# A nanobody against the copper insertion chaperone and transporter component of Actinomycetota

Target sequence: MSTLDFTVSGMTCQHCVASVTEEVTELPGVSEVDVDLATGRLHVVGEVTAEQVQAAVAEAGSYTAQPA

Starting nanobody, numbered sequentially along its chain: EVQVVESGGGLVQPGGSLRLSCAASGFASTWTILDIGWYRQAPGNQHERVAIIREDGSTDYPDSVKGRFTISRDNAKNTGYLQMNSLKSEDTAVYYCATFVRLSADRFRMYWGQGTQVTVSS

Predicted starting complex, target first:
Amino acid sequence: MSTLDFTVSGMTCQHCVASVTEEVTELPGVSEVDVDLATGRLHVVGEVTAEQVQAAVAEAGSYTAQPA
Amino acid sequence: EVQVVESGGGLVQPGGSLRLSCAASGFASTWTILDIGWYRQAPGNQHERVAIIREDGSTDYPDSVKGRFTISRDNAKNTGYLQMNSLKSEDTAVYYCATFVRLSADRFRMYWGQGTQVTVSS
């Protein structure tokens, strides 16, 4: 069980958050996803790696997650 | 208490139908459920999404269930539904509901239910 925090570049609206959340939620083992759009913060809890989350964020669109 | 609860699971024969419900409770009156998704996980497998319905009513399904499963929502009740028809043994899994929720102008969170068992067996 990992607790991971990221700053996501390019996430500017509710649809952006929805797209990122959809892709991250599809990762096996994700149990919590929390987003603060004002700061670009993404909080993920689960049996996942930072690399898996970064890849899922990239699949959602023109977004980049950097570990915070 | 904020919670999401699935119901409607059970044992059904191949070719049968079930209707799952996903009820959100304890949500603040200012929160908005944006998307509702259904996921399933069979023993030894990774979970997979089987349906999503978005705020604008658009839906998506993977090919494995397309044409057999239908997601819908009742926003007045903060409830989502998954109609599952023509069930196959491969559909046997625990089904989870996830709600994507806007808590405030800039805060969003996913809430998961505890799951409901669906078993398709003759």
């Amino acid at each position: 069980m990992s607790t991971l925090d990221f700053t996501v570049s390019g996430m500017t609206c509710q649809h952006c958050v929805a797209s990122v959340t959809e892709e991250v939620t599809e990762l096996p083992g994700v149990s919590e996803v929390d987003v603060d759009l004002a700061t670009g913060r993404l909080h993920v809890v689960g049996e996942v790696t930072a690399e898996q989350v970064q890849a899922a964020v990239a699949e959602a669109g023109s977004y980049t997650a950097q570990p915070a | 208490e904020v919670q999401v609860v699935e119901s409607g699971g059970g044992l059904v024969q191949p070719g049968g139908s079930l209707r799952l419900s996903c009820a959100a409770s304890g949500f603040a009156s200012t929160w908005t459920i944006l998307d509702i998704g259904w996921y399933r996980q069979a023993p030894g497998n990774q979970h997979e999404r089987v349906a999503i319905i978005r705020e604008d009513g658009s839906t998506d399904y993977p090919d494995s269930v397309k044409g057999r499963f239908t997601i819908s929502r009742d926003n007045a009740k903060n409830t989502g539904y998954l109609q599952m028809n023509s069930l196959k043994s491969e559909d046997t899994a625990v089904y989870y509901c996830a709600t994507f929720v806007r808590l405030s102008a800039d805060r969003f969170r996913m809430y998961w239910g505890q799951g409901t068992q669906v078993t398709v067996s003759s």

Every structure and binding outcome here is computed by a model, and none has been measured.

## The loops facing the target's helix

What does glutamine in place of Leu34 do in the binder's CDR1?

Prediction: Predicted affinity decreases. Leucine rests against target Gln14, whereas glutamine only grazes it, suggesting that a useful nonpolar contact is lost. The starting design remains the reference, the best so far.

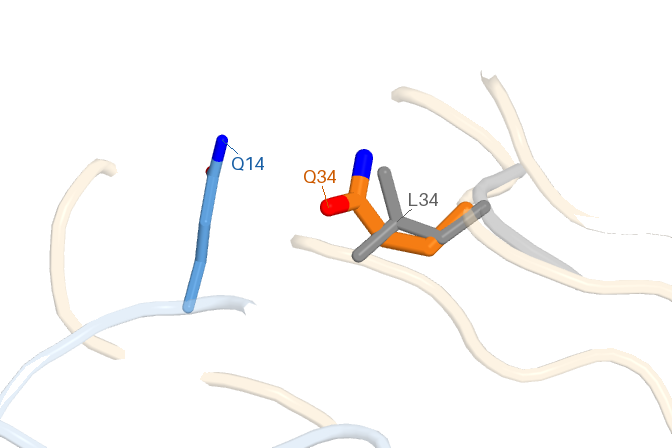
Glutamine in place of Leu34 near target Gln14, with the old side chain gray, the new one orange and target residues blue. These views use one predicted model apiece and draw its polar contacts as dashes; a bond that most other predictions lack is treated as absent in the text.

How about tyrosine in place of Phe108, in CDR3?

Prediction: The calculation has no clear preference. Either ring lies against target Gln14, Val17 and Leu37, and the backbone hydrogen bond to target Val35 persists. Phenylalanine stays.

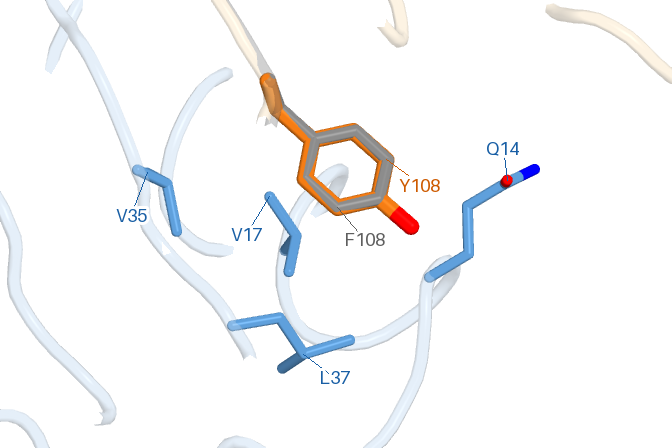
Tyrosine in place of Phe108, with target Gln14, Val17, Val35 and Leu37.

What follows from glycine in place of Arg54, in CDR2?

Prediction: This mutant is expected to be a far weaker binder. Arginine forms a salt bridge with Glu22 on the target's helix. Glycine cannot, and it may also loosen the loop, but the model gives no reliable arrangement of the complex to inspect.

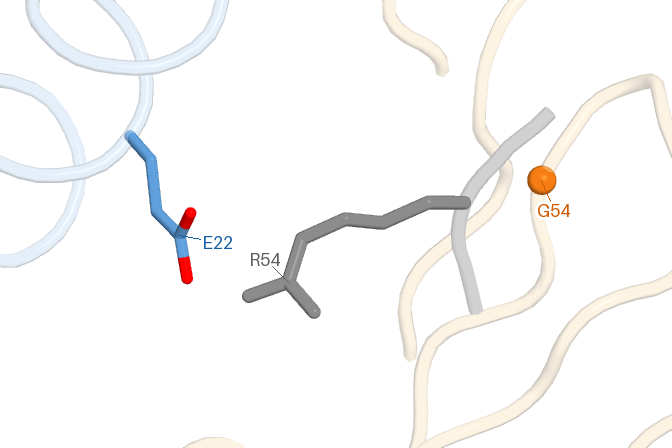
Glycine in place of Arg54, with target Glu22.

## Where the target's helix and strand meet the binder

Does leucine in place of Met110 matter in CDR3?

Prediction: Predicted affinity is higher, and this mutant becomes the reference. Both residues touch target Thr25 and Val33 and pair with Val33 through the backbone. Binder Trp112 gains a hydrogen bond to the backbone of target Ser31, so the less flexible leucine may help seat this stretch.

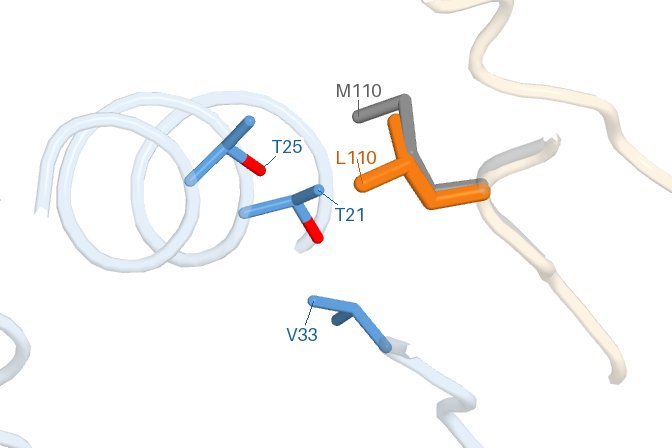
Leucine in place of Met110, with target Thr21, Thr25 and Val33.

What happens with aspartate in place of Glu55, in CDR2?

Prediction: Predicted affinity is about the same. The shorter acid still hydrogen-bonds to target Gln14, while binder Asp60 now lies near the similarly charged target Glu22. Glutamate stays.

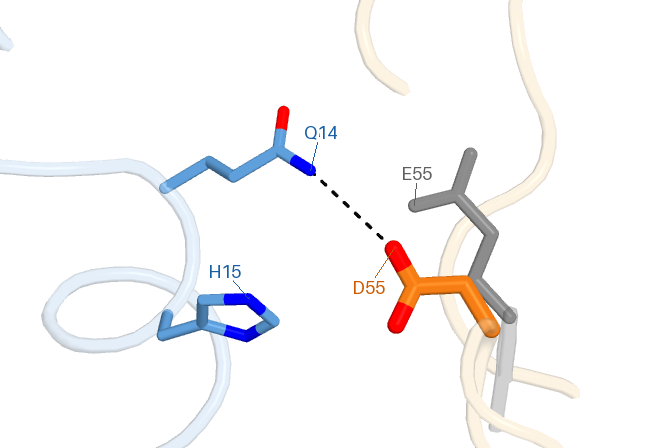
Aspartate in place of Glu55, with target Gln14 and His15.

With Leu110 in the binder, how does tyrosine in place of Phe108 fare?

Prediction: It is neither favored nor disfavored. The ring keeps its three main partners and the backbone bond holds. Packing on target Val35 lapses, as does that of binder Asp106 on target Leu37, at no evident cost.

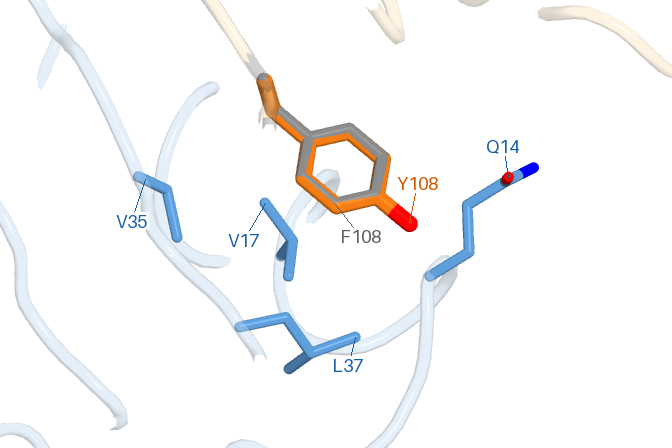
Tyrosine in place of Phe108, with target Gln14, Val17, Val35 and Leu37.

And leucine in place of Phe100, in CDR3?

Prediction: The change is predicted to stabilize the complex and joins the reference. Phenylalanine contacts target Val17, Ala18 and Thr21, while leucine reaches only the latter two. A smaller nonpolar group may fit this helix more comfortably, though the contacts alone do not explain the gain.

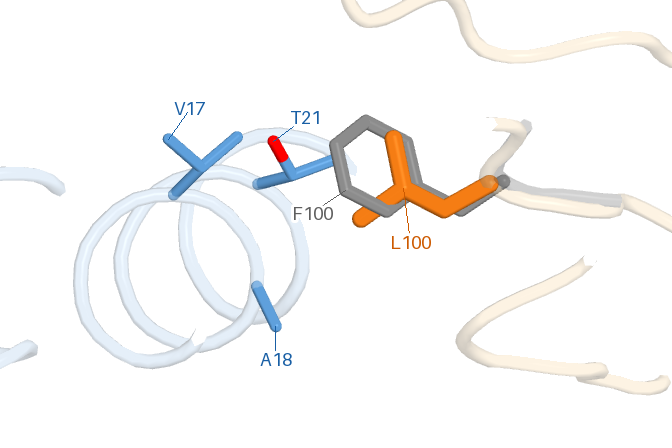
Leucine in place of Phe100, with target Val17, Ala18 and Thr21.

What if the binder takes isoleucine in place of Thr32, aspartate in place of Glu55 and methionine in place of Leu110?

Prediction: The calculation disfavors the combination. Position 32, in CDR1, has no lasting contact either way, and Asp55 only brushes target Gln14. Met110 adds contact with target Thr21, but binder Trp112 stops packing against target Ser31. This mutant cannot separate the three effects.

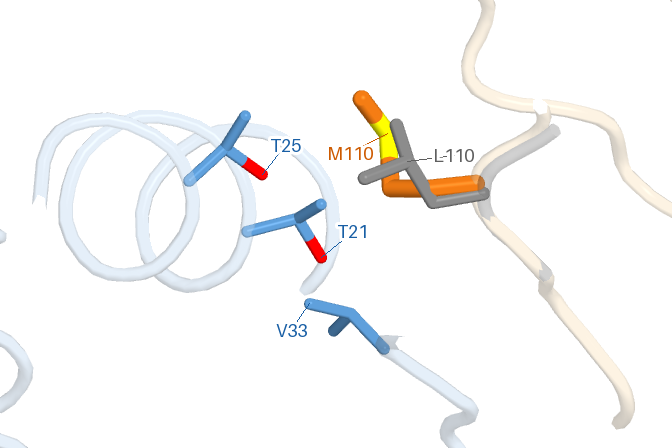
Methionine in place of Leu110, with target Thr21, Thr25 and Val33.

What does methionine in place of Leu110 do alone?

Prediction: Predicted affinity is lower. Methionine keeps target Thr25 and the backbone bond, but here loses its packing against target Val33. It also trailed leucine when that packing was present, so shape or flexibility may be the better explanation. This change could account for the preceding loss.

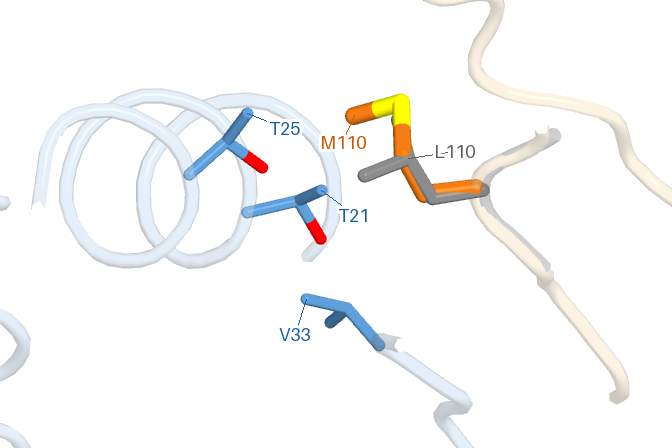
Methionine in place of Leu110, with target Thr21, Thr25 and Val33.

How does the binder respond to valine in place of Leu100?

Prediction: Predicted affinity holds steady. Valine keeps target Thr21 and gives up Ala18, suggesting that the latter contact is dispensable. Leucine stays.

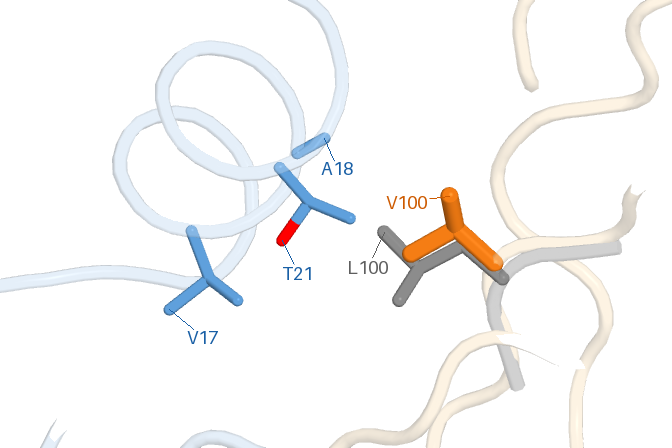
Valine in place of Leu100, with target Val17, Ala18 and Thr21.

## The target's acidic residues and their surroundings

What comes of giving the binder glutamine in place of Arg54, threonine in place of Glu55 and tyrosine in place of Arg109?

Prediction: A much weaker binder is expected. Positions 54 and 55 disengage from target Glu22 and Gln14. Tyr109 touches target Glu32 and Asp34 and hydrogen-bonds to Glu32, but the salt bridge to Asp34 is gone. Losing two salt bridges on an acidic surface is a plausible cause, though no change is isolated.

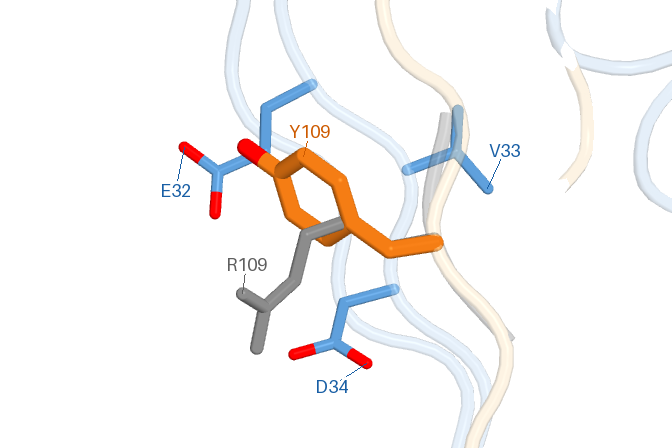
Tyrosine in place of Arg109, with target Glu32, Val33 and Asp34.

With Leu100 also in the binder, what does tyrosine in place of Phe108 do?

Prediction: Once more, predicted affinity is essentially unchanged. Packing against target Val35 drops out while the other contacts persist. The hydroxyl seems tolerated without adding anything, and phenylalanine stays.

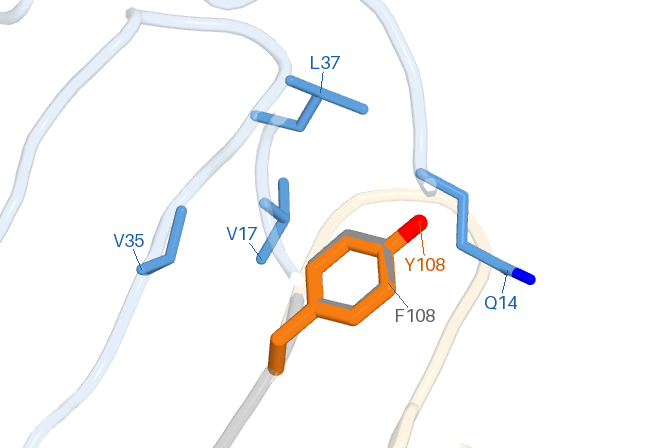
Tyrosine in place of Phe108, with target Gln14, Val17, Val35 and Leu37.

What about a binder with asparagine in place of Asp35, lysine in place of Arg102 and histidine in place of Arg107?

Prediction: Predicted affinity increases, and all three changes enter the reference. In CDR1, Asn35 removes a negative charge beside target Glu22. In CDR3, Lys102 preserves a hydrogen bond to target Gln14, while His107 gives up a salt bridge to target Asp34 and contact with Asp36, only skimming target Val35. Relief of repulsion may outweigh these losses, but the credit belongs to the set.

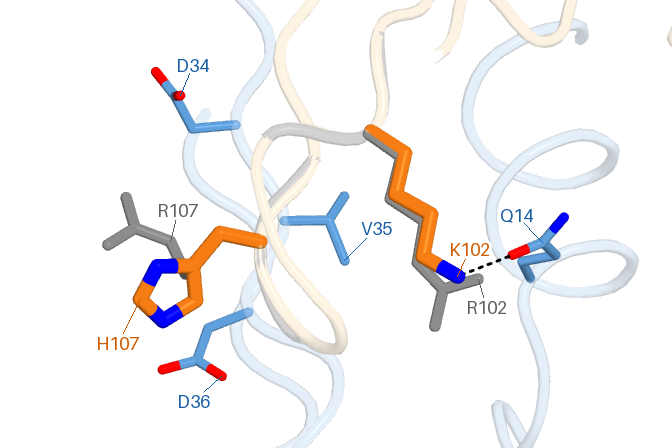
Histidine in place of Arg107 and lysine in place of Arg102, with target Gln14, Asp34, Val35 and Asp36.

## CDR3 and the surface around target Val17

What is the effect of threonine in place of Leu100 in the binder?

Prediction: The change is predicted to destabilize the complex. Threonine keeps only target Thr21, although binder Leu34 and Asn35 pick up contacts with target Ala18. Similarly sized valine was tolerated in an earlier reference, so polarity is the likelier problem.

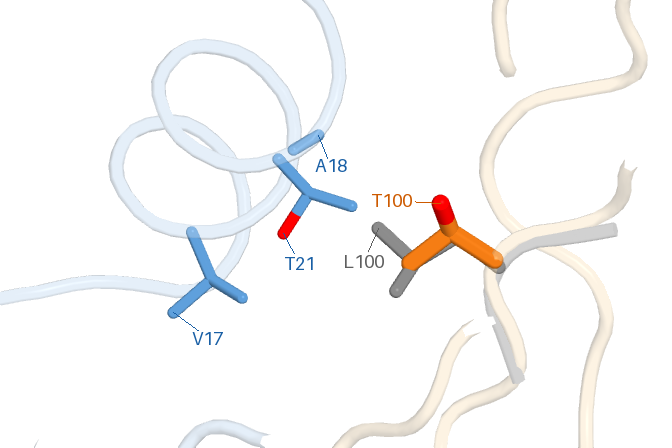
Threonine in place of Leu100, with target Val17, Ala18 and Thr21.

How does leucine in place of Phe108 fare in the same loop?

Prediction: Predicted affinity decreases sharply. Leucine retains target Val17 and the backbone bond but no longer reaches target Gln14 or Leu37. Binder His47 also loses contact with target Pro28. A broad ring seems necessary to span the target's helix and loop.

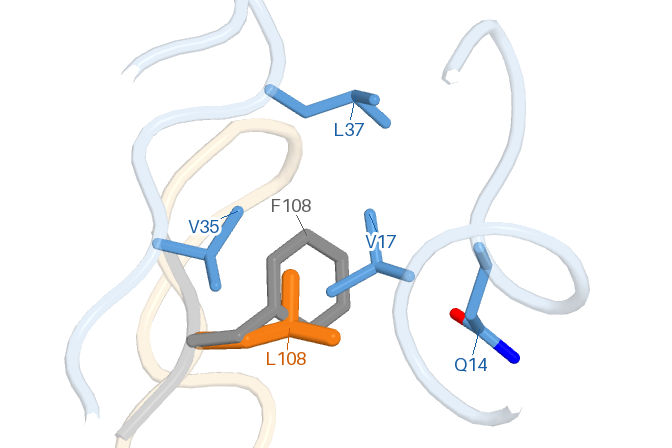
Leucine in place of Phe108, with target Gln14, Val17, Val35 and Leu37.

What if CDR3 carries phenylalanine in place of Asp106, valine in place of Phe108 and tyrosine in place of Arg109?

Prediction: The calculation strongly disfavors this mutant. In the reference, Asp106 pairs with the backbone of target Leu37 and touches Ala38, Phe108 spans helix and loop, and Arg109 bridges to target Asp34. The mutant cannot be placed with confidence, so losing the ring at 108 is only one possible cause.

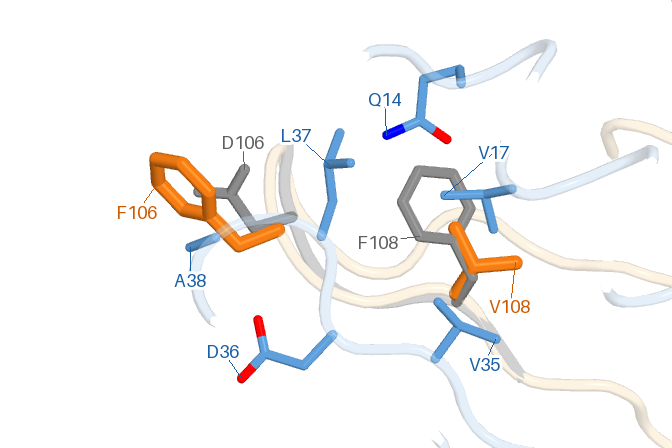
Valine in place of Phe108 and phenylalanine in place of Asp106, with target Gln14, Val17, Leu37 and Ala38.

And a binder with tyrosine in place of Asn35, leucine in place of Phe108 and lysine in place of Arg109?

Prediction: Predicted affinity is far lower. Tyr35 gains contacts with target Ala18, Thr21 and Glu22, including a hydrogen bond to the Glu22 backbone. However, Leu108 misses target Gln14, and Lys109 touches target Asp34 without a salt bridge. Leu108 was very costly alone and may suffice to explain this result.

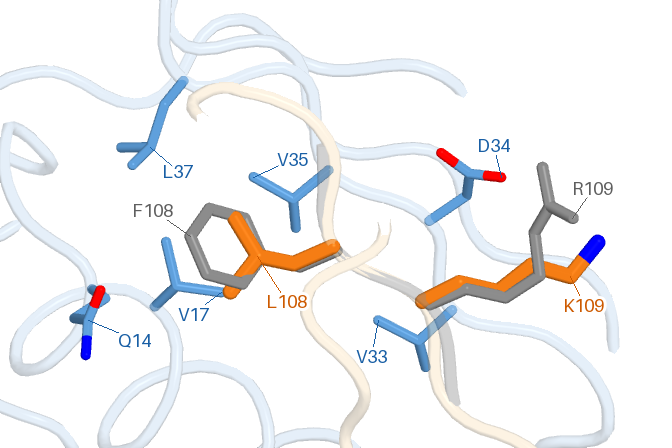
Leucine in place of Phe108 and lysine in place of Arg109, with target Gln14, Val17, Asp34 and Leu37.

## CDR2 and target Glu22

What does proline in place of Arg54 do to the binder?

Prediction: It is expected to be a weaker binder. The salt bridge to target Glu22 disappears, and proline finds no consistent partner. As with glycine and the glutamine-containing mutant, the missing positive charge probably matters.

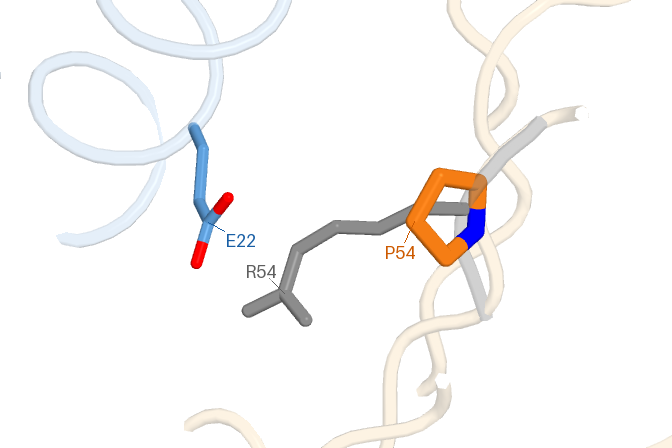
Proline in place of Arg54, with target Glu22.

What about valine in place of Ile52, in the same loop?

Prediction: Predicted affinity stays level. Both side chains lean on target Glu22, so isoleucine's extra carbon appears to matter little. The reference is kept.

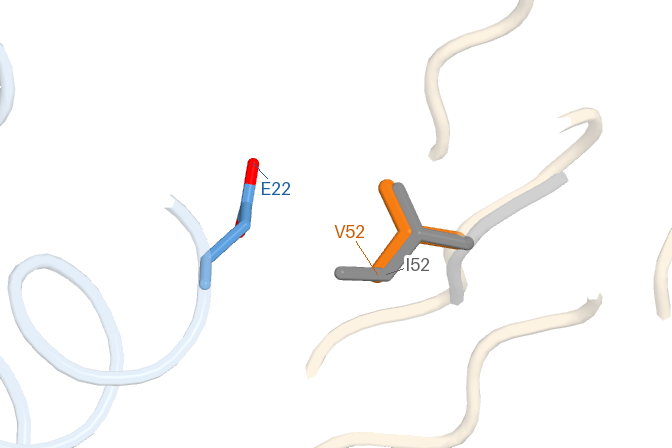
Valine in place of Ile52, with target Glu22.

## The whole interface

The best design carries Asn35, Leu100, Lys102, His107 and Leu110. Its predicted affinity is far higher than that of the starting nanobody, and its interface is modelled with confidence.

Final sequence: EVQVVESGGGLVQPGGSLRLSCAASGFASTWTILNIGWYRQAPGNQHERVAIIREDGSTDYPDSVKGRFTISRDNAKNTGYLQMNSLKSEDTAVYYCATLVKLSADHFRLYWGQGTQVTVSS

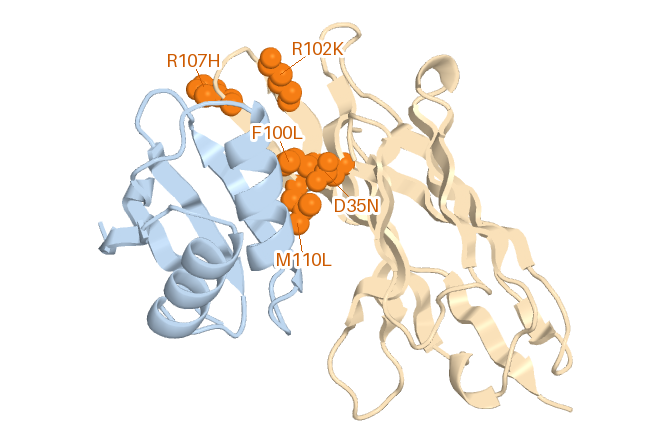
The final complex, with the target pale blue, the binder pale orange and side chains that differ from the start as orange spheres.

The predictions favor a CDR3 whose backbone at positions 106, 108 and 110 pairs with target Leu37, Val35 and Val33. Binder position 108 wants an aromatic ring, either phenylalanine or tyrosine. Position 110 prefers leucine to methionine, and position 100 suits a modest nonpolar side chain such as leucine or valine.

Opposite the target's acids, the favored design keeps positive charge: binder Arg54 meets Glu22, Arg49 meets Glu22 and Glu26, and Arg109 meets Asp34, though only Arg54 was changed alone. Binder Leu34, Glu55 and Lys102 surround target Gln14, and unvaried framework residues cover target Thr25, Pro28 and Ser31. A neutral residue at binder position 35 may help, but that evidence comes from a combined change.

The calculations argue against removing the binder's Arg54, shrinking position 108 to an aliphatic side chain, or making position 34 or 100 polar.